Scientist: The target is Stage III sporulation protein AH from Paraclostridium: MFHIEIGNVEGRGYKEFIDLVTSLSDKFLLVERNDMRSSDNLINVLKKLESSLIEMKEQSEWPSAMLTESTAKVYYYKIDDNSKNVLKEEVDSLFSWEQPELPEDLCFINGDESWISTSSHEGYCDIISEDDYIIDSILRIEGVEKRFF

The starting minibinder is: MTEEELLEYASKIYKKYEKEAFEELKKKEGKDISKHELLKLASMKLQIQLFDDGFSEEEVKKLLKNVVDKFRKWGNSEEVLEVVVEYLKNN

Co-folded model of the target and the binder:
Amino acid sequence: MFHIEIGNVEGRGYKEFIDLVTSLSDKFLLVERNDMRSSDNLINVLKKLESSLIEMKEQSEWPSAMLTESTAKVYYYKIDDNSKNVLKEEVDSLFSWEQPELPEDLCFINGDESWISTSSHEGYCDIISEDDYIIDSILRIEGVEKRFF
Amino acid sequence: MTEEELLEYASKIYKKYEKEAFEELKKKEGKDISKHELLKLASMKLQIQLFDDGFSEEEVKKLLKNVVDKFRKWGNSEEVLEVVVEYLKNN
């Protein structure tokens, strides 16, 4: 089991990152916190993702965080051409997924396990994999830098 | 001790430190808790305890890795939620 932390990934590196991690994941999630405002842009992006929606759950936690006094809408999406296009075209960096302008905290899931957990406002992305080839492939992406753990 | 006994020992101590770390983060942040920071702080507390117990650097690295792997599943599952909920009920 390998665990690394990376910082923000931008531009071409971000698009390469999305292409790689979507090819290795069953689904992803995005979060709309009920204790924060949701802009018109956030609502519009959720609309663009609607055809890829598996389910929405009201939750007090997701892979990146837990709320002590409120809940969030956690949207689970299948990975298809629509959802991949939204992930690649609505933003140009990993940490741009931040409320109120966009849904929060992009996370990727394979099976029942989240293997990528992002906190945009805290500025971290955790990656867990049993395969060091996958870890090395991520670290070779332009602009990706490994942090300690 | 056997490796299984050591892992169980370290896991019990990690649960204690996870509860302590949760309370520290709650006092500082209040309304949301970073699972990333919870894991880092609890892992640091465990590491300090294991060195105080007399384990070597290599033993501590191995135990920490095995415990972190176990609790990462908890961080993405109902098991971690149960630990946090049980802690809140008792405090």
């Amino acid at each position: 089991m390998f665990h690394i932390e990376i910082g923000n990934v931008e531009g071409r590196g971000y698009k390469e990152f999305i292409d790689l991690v979507t090819s290795l994941s069953d689904k992803f999630l995005l979060v709309e916190r009920n204790d924060m405002r949701s802009s018109d842009n956030l609502i519009n992006v959720l609309k663009k993702l609607e055809s890829s929606l598996i389910e929405m759950k009201e939750q007090s936690e997701w892979p990146s965080a837990m709320l002590t006094e409120s809940t969030a809408k956690v949207y689970y999406y299948k990975i298809d051409d629509n959802s991949k296009n939204v992930l690649k075209e609505e933003v140009d960096s990993l940490f741009s997924w931040e409320q109120p302008e966009l849904p929060e905290d992009l996370c990727f899931i394979n099976g029942d396990e989240s293997w990528i957990s992002t906190s945009s406002h805290e500025g971290y992305c955790d990656i867990i994999s049993e395969d060091d080839y996958i870890i090395d492939s991520i670290l070779r992406i332009e602009g990706v830098e490994k942090r300690f753990f | 001790m056997t490796e299984e006994e050591l892992l169980e020992y370290a896991s019990k101590i990690y649960k204690k430190y996870e509860k302590e770390a949760f309370e520290e983060l709650k006092k500082k942040e209040g309304k949301d808790i970073s699972k990333h920071e919870l894991l880092k702080l609890a892992s640091m507390k465990l590491q300090i305890q294991l060195f105080d117990d007399g384990f070597s650097e290599e033993e501590v690295k191995k135990l920490l890795k095995n415990v972190v792997d176990k609790f990462r599943k908890w961080g993405n599952s109902e098991e971690v939620l149960e630990v946090v909920v049980e802690y809140l009920k008792n405090n």

All structures here, and all verdicts on whether a swap strengthens, weakens or preserves binding, are computed rather than measured.

Which direction does affinity move with W74Y?

Colleague: It is predicted to stay put. With either ring at this loop position, the binder has no reliable placement on the target. We keep the starting design.

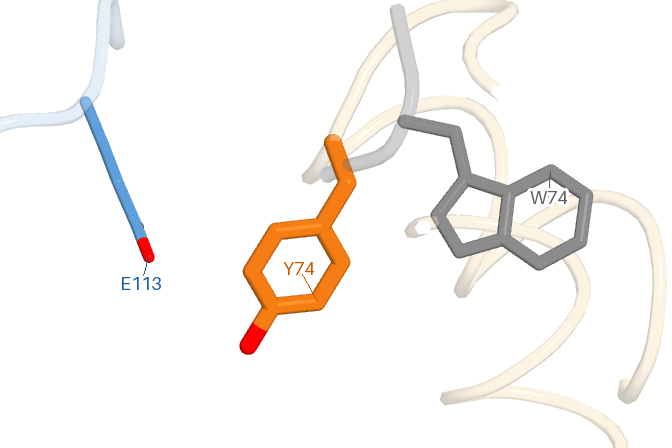
W74Y near target Glu113, with the old side chain gray, the new one orange and the target blue. Only one of the repeated predictions is pictured each time, with dashes for its possible hydrogen bonds; the text follows the consensus of the predictions, so the two can differ.

Scientist: Is the binder improved by I33V+K35E?

Colleague: It appears not; predicted binding worsens. This shortens a strand residue and reverses a charge in the second helix, but without a dependable pose, contacts cannot explain the loss.

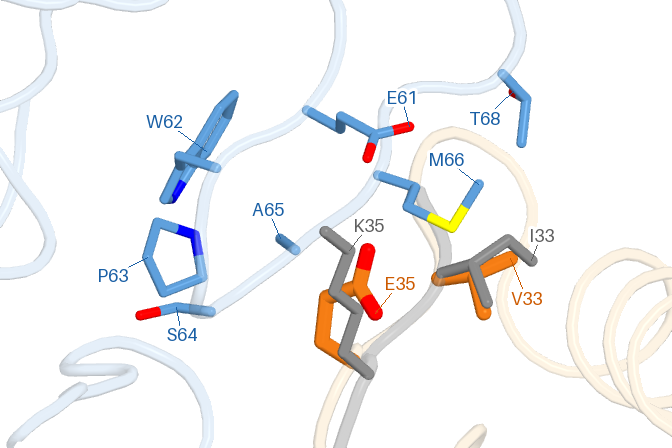
I33V+K35E beside target Glu61 through Met66 and Thr68.

Scientist: Would you expect D32R to help it engage the target?

Colleague: Yes, it should help greatly, and a credible pose emerges. On the binder's strand, Arg32 forms salt bridges with target Glu104, Asp105 and Glu122, hydrogen-bonds to Ser119, and packs against Ala65, His121 and, despite their shared charge, Arg33. A long cation probably suits an acidic cluster that would repel aspartate. This becomes the working design.

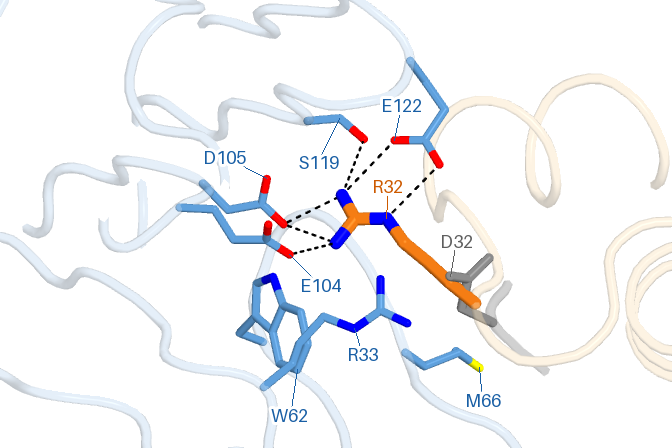
D32R with target Arg33, Glu104, Asp105, Ser119 and Glu122.

Scientist: Does W74T reduce affinity?

Colleague: No, modelled affinity holds. Trp74 rests on target His3 and Asp126, whereas threonine finds no lasting contact. The pose shifts, perhaps compensating: binder Arg72 reaches those same residues, and Lys73 meets target Met1. We keep tryptophan.

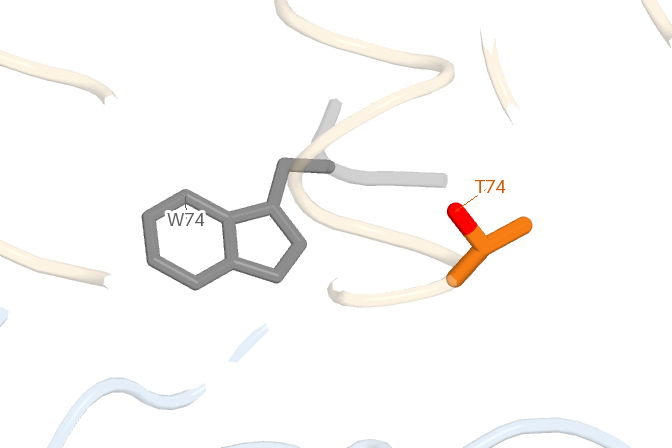
W74T, with the old binder overlaid on the new pose.

Scientist: Does E79V impair binding?

Colleague: No, it is predicted to remain intact. In the binder's fourth helix, Glu79 lies against target Phe148; valine only grazes His3, while binder Lys73 gains contact with target Glu113. The glutamate seems dispensable, but the swap is not kept.

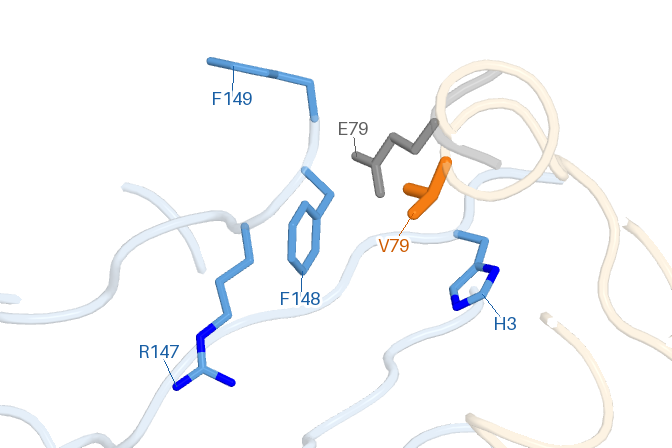
E79V near target His3, Phe148 and Phe149.

Scientist: Where does affinity go with K26Q+H36Y?

Colleague: Downward, in the prediction. Position 26, in the first helix, touches target Thr68 either way. In the second helix, His36 packs on target Glu5, Tyr124 and Asp126, hydrogen-bonding to Asp126. Tyrosine loses Asp126, bonds to Glu5 and reaches Phe149. That trade may be costly, though the lost lysine charge could also matter.

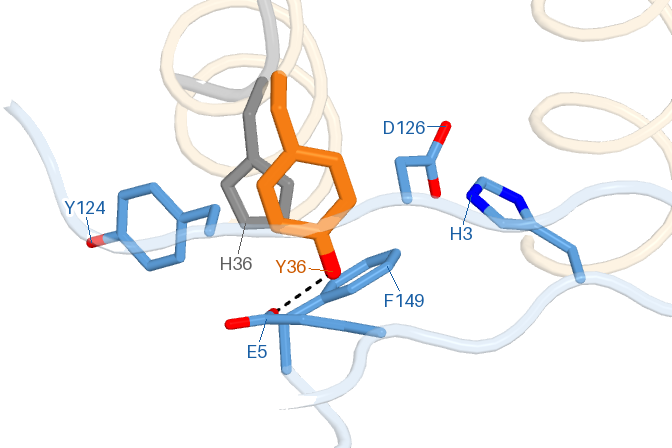
H36Y with target Glu5, Tyr124, Asp126 and Phe149.

Scientist: Is I33T an improvement?

Colleague: Apparently not; computed binding weakens. The binder's strand keeps its backbone hydrogen bond to target Met66, but loses isoleucine's packing against Met66 and Thr68. Threonine is probably too small and polar to cover that surface.

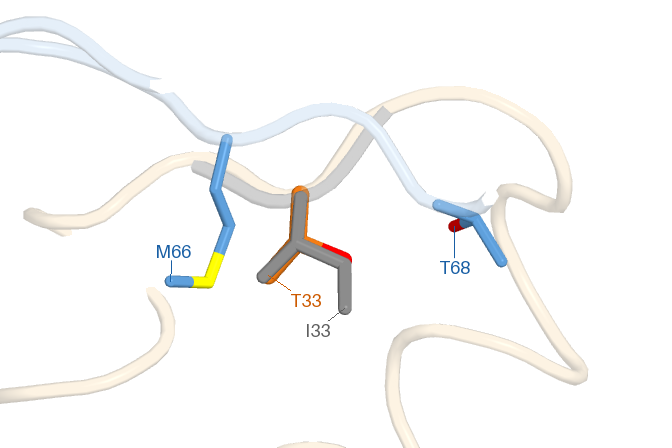
I33T beside target Met66 and Thr68.

Scientist: Would you expect S34Y+H36R to help?

Colleague: No, it should hinder engagement. Strand residue Ser34 touches target Glu122; tyrosine adds Ser119, Tyr124 and a hydrogen bond to Asp126. Arg36 replaces histidine's contacts with salt bridges to Glu5 and Asp126. Binder Lys26 gains a bridge to target Glu69, but binder Glu37 loses Tyr124. The larger side chains may crowd this patch, though neither can be blamed individually.

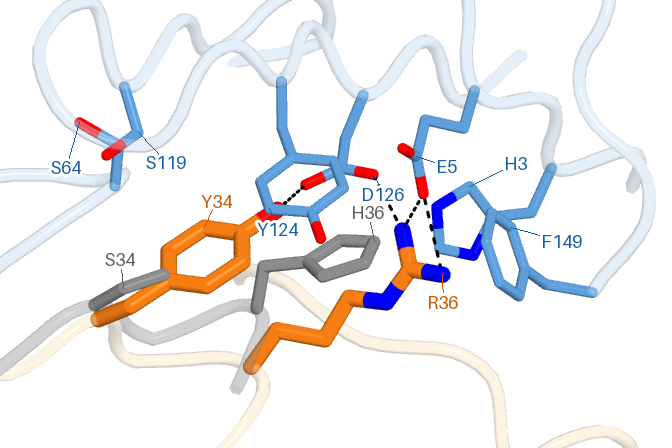
S34Y+H36R with target Glu5, Ser119, Tyr124 and Asp126.

Scientist: Does R32W reduce affinity?

Colleague: Yes, predicted affinity falls. Tryptophan packs against target Arg33, Ala65, Leu67 and Glu122, but arginine's salt bridges and Ser119 bond disappear. The pose shifts, bringing binder Glu37 near the like-charged target Glu122. Bulk seems a poor substitute for charge here.

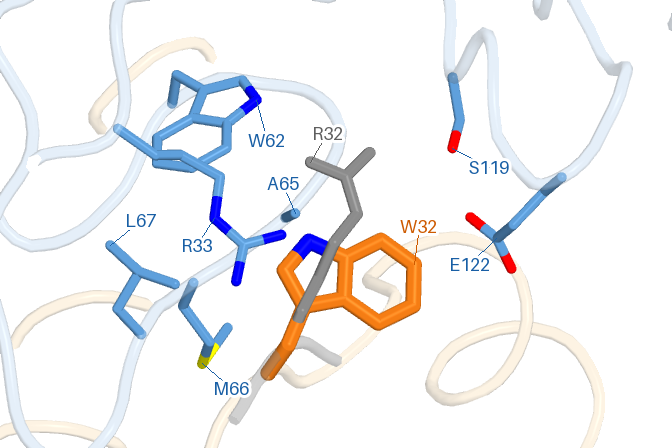
R32W with target Arg33, Ala65, Leu67 and Glu122.

Scientist: Does K31Q impair binding?

Colleague: No, modelled binding is preserved. This loop residue bonds to target Thr68 backbone to backbone, which glutamine does too. Neighboring Gly30 loses its own Thr68 bond without evident cost. Lysine stays.

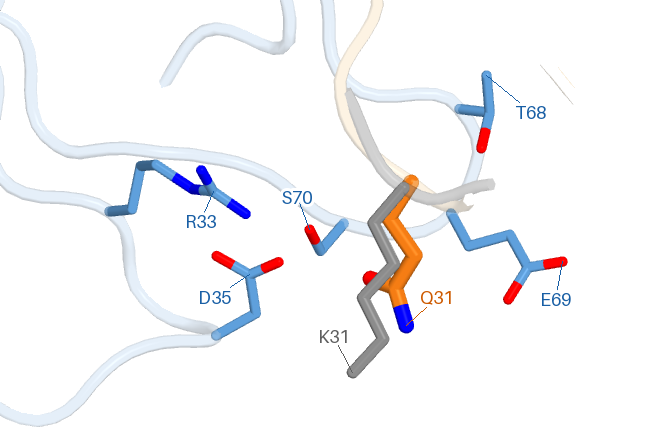
K31Q near target Thr68 and Glu69.

Scientist: Which way does affinity move with K73E?

Colleague: Neither way, by the prediction. Loop residue Lys73 only brushes target Ile128, and glutamate makes no consistent contact, so the charge probably matters little. The working design stands.

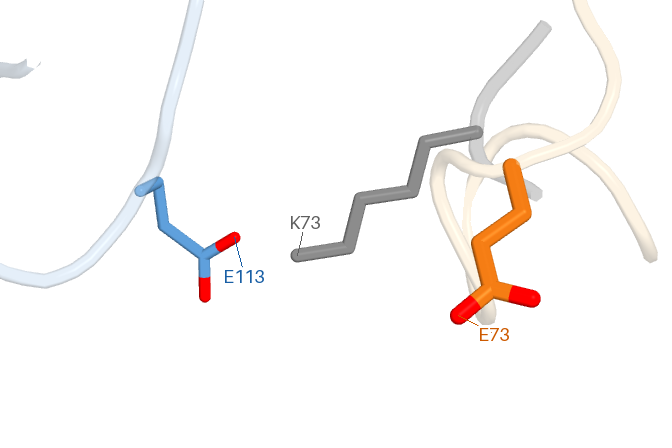
K73E near target Glu113.

Scientist: Is the binder improved by E37S?

Colleague: It appears not; predicted binding hardly changes. Glu37, in the second helix, packs and hydrogen-bonds with target Tyr124, which serine scarcely reaches. Target Glu122 loses its bridge to binder Arg32, while its contact with Ser34 becomes a hydrogen bond, perhaps offsetting the losses. We keep glutamate.

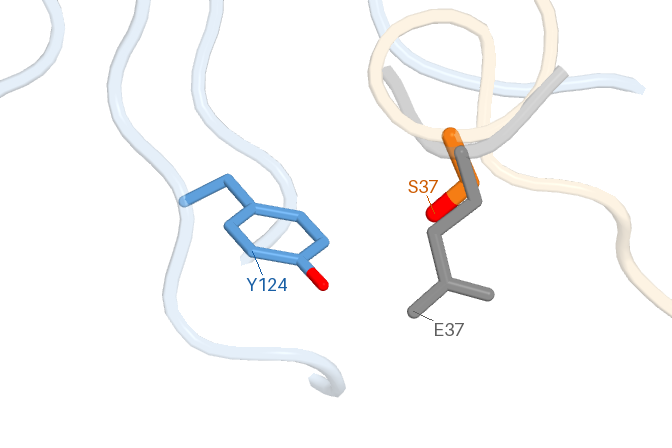
E37S beside target Tyr124.

Scientist: Would you expect I33A to aid engagement?

Colleague: No, it should hinder it severely. The backbone bond to target Met66 survives, but packing on Met66 and Thr68 goes, and binder Arg32 loses contact with target His121. Alanine fares worse than threonine, suggesting that this strand needs a substantial side chain to seat it.

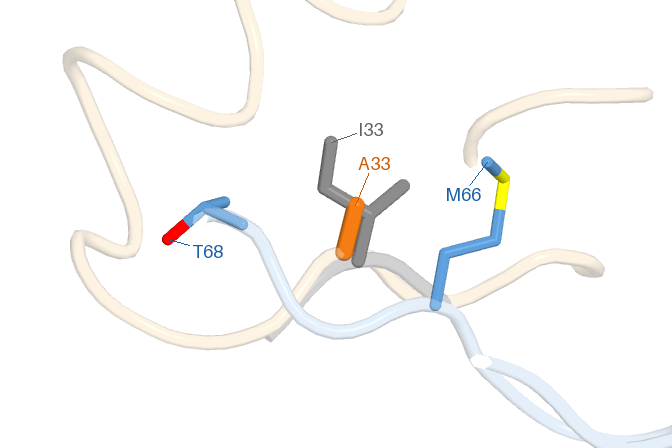
I33A beside target Met66 and Thr68.

Scientist: Does R32Q+E79D reduce affinity?

Colleague: Yes, the predicted drop is large. Gln32 hydrogen-bonds to target Arg33 and packs on Ala65 and Leu67, but cannot form salt bridges. Asp79 loses target Phe148, and target Tyr124 trades binder Glu37 for Ser34. Given the earlier swaps at both positions, losing arginine is the likelier cause, though this pair cannot establish that.

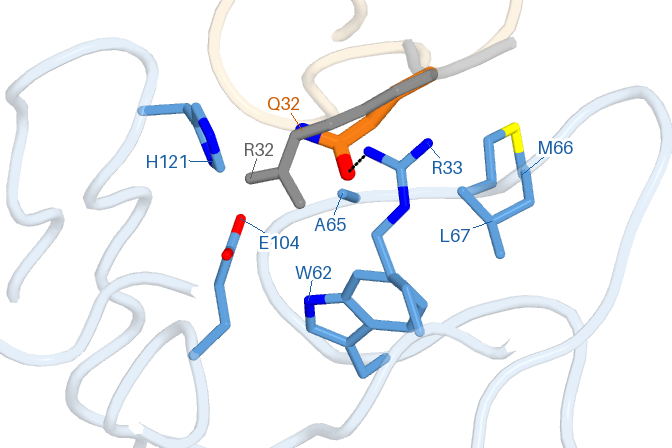
R32Q with target Arg33, Ala65, Leu67 and Glu104.

Scientist: Does G75I impair binding?

Colleague: No, it improves predicted binding. Neither residue contacts the target steadily, and binder Ile33 even loses its packing on target Met66, so contacts do not explain the gain. Replacing glycine may stiffen the loop. This is now the working design.

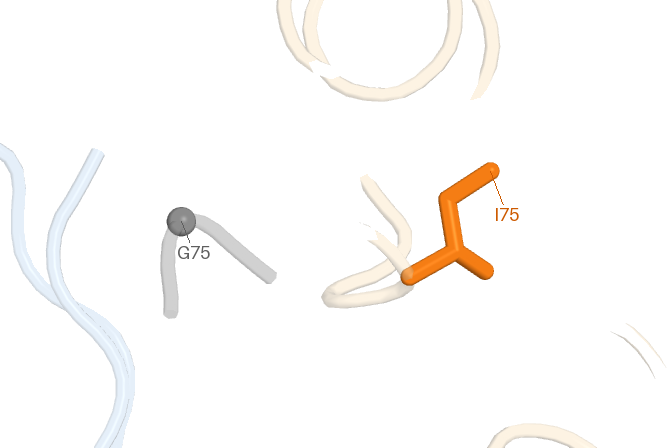
G75I, with the old binder overlaid on the new pose.

Scientist: Which direction does affinity move with K73L+W74Y?

Colleague: Sharply upward, in the prediction. Position 73 goes from grazing target Met1 to grazing Ile128. Trp74 packs on target His3, Asp126 and Ile128; Tyr74 leaves His3, keeps the others and extends along the strand from Ser114 to Ser117. It hydrogen-bonds to Ser114 and the backbone of Ser114, Trp115 and Ile116. Binder Arg72 also bonds to that backbone and Ser34 to target Glu122, while Arg32 loses Glu104 and His36 loses its packing on Asp126.

Tyrosine's hydroxyl plausibly anchors the loop, but Leu73 may contribute, and W74Y alone makes no difference in the starting design, which lacks a settled pose. Both swaps are kept.

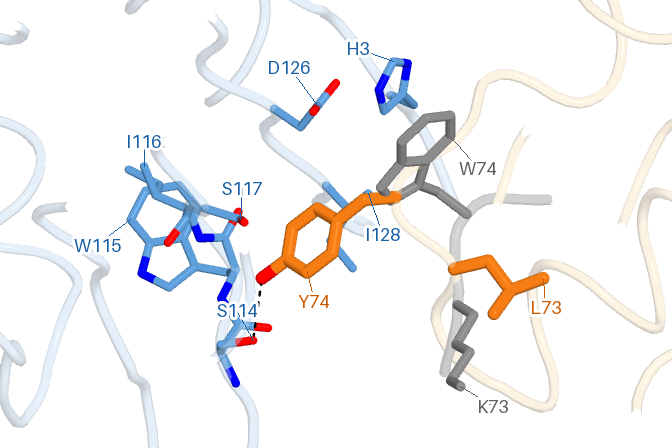
K73L+W74Y with target Ser114 through Ser117, Asp126 and Ile128.

Scientist: Which design comes out best, then?

Colleague: The one carrying D32R+K73L+W74Y+G75I, with a confidently modelled interface and far better predicted binding than the start: MTEEELLEYASKIYKKYEKEAFEELKKKEGKRISKHELLKLASMKLQIQLFDDGFSEEEVKKLLKNVVDKFRLYINSEEVLEVVVEYLKNN

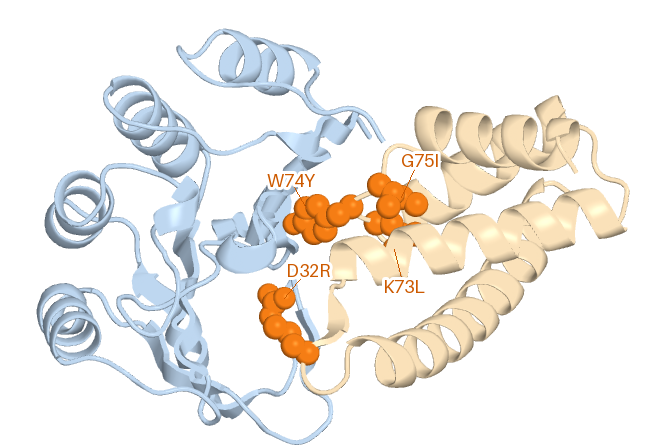
The final complex, with the target pale blue, the binder pale orange and the changed side chains as orange spheres.

Scientist: What does this target want from a binder?

Colleague: The predictions favor a long positive side chain at binder position 32, facing target Asp105 and Glu122, followed by a sizeable hydrophobic one, isoleucine, at 33. Around them, binder residues 31, 33 and 35 make backbone bonds to target Thr68, Met66 and Ser64, and Lys35 forms a salt bridge with Glu61.

In the loop, they favor tyrosine at 74 against the target's Ser114 strand, in company with Leu73 and Ile75, with Arg72 bridging to target Glu113. Binder His36 bonds to target Asp126, Lys40 pairs with Glu5, and the fourth helix covers Phe149, though single swaps do not test most of those contacts.

Positions 31, 37, 73 and 79 appear tolerant. The predictions disfavor acidic or neutral residues at 32, smaller ones at 33, and the combinations that enlarge His36, even when they add salt bridges.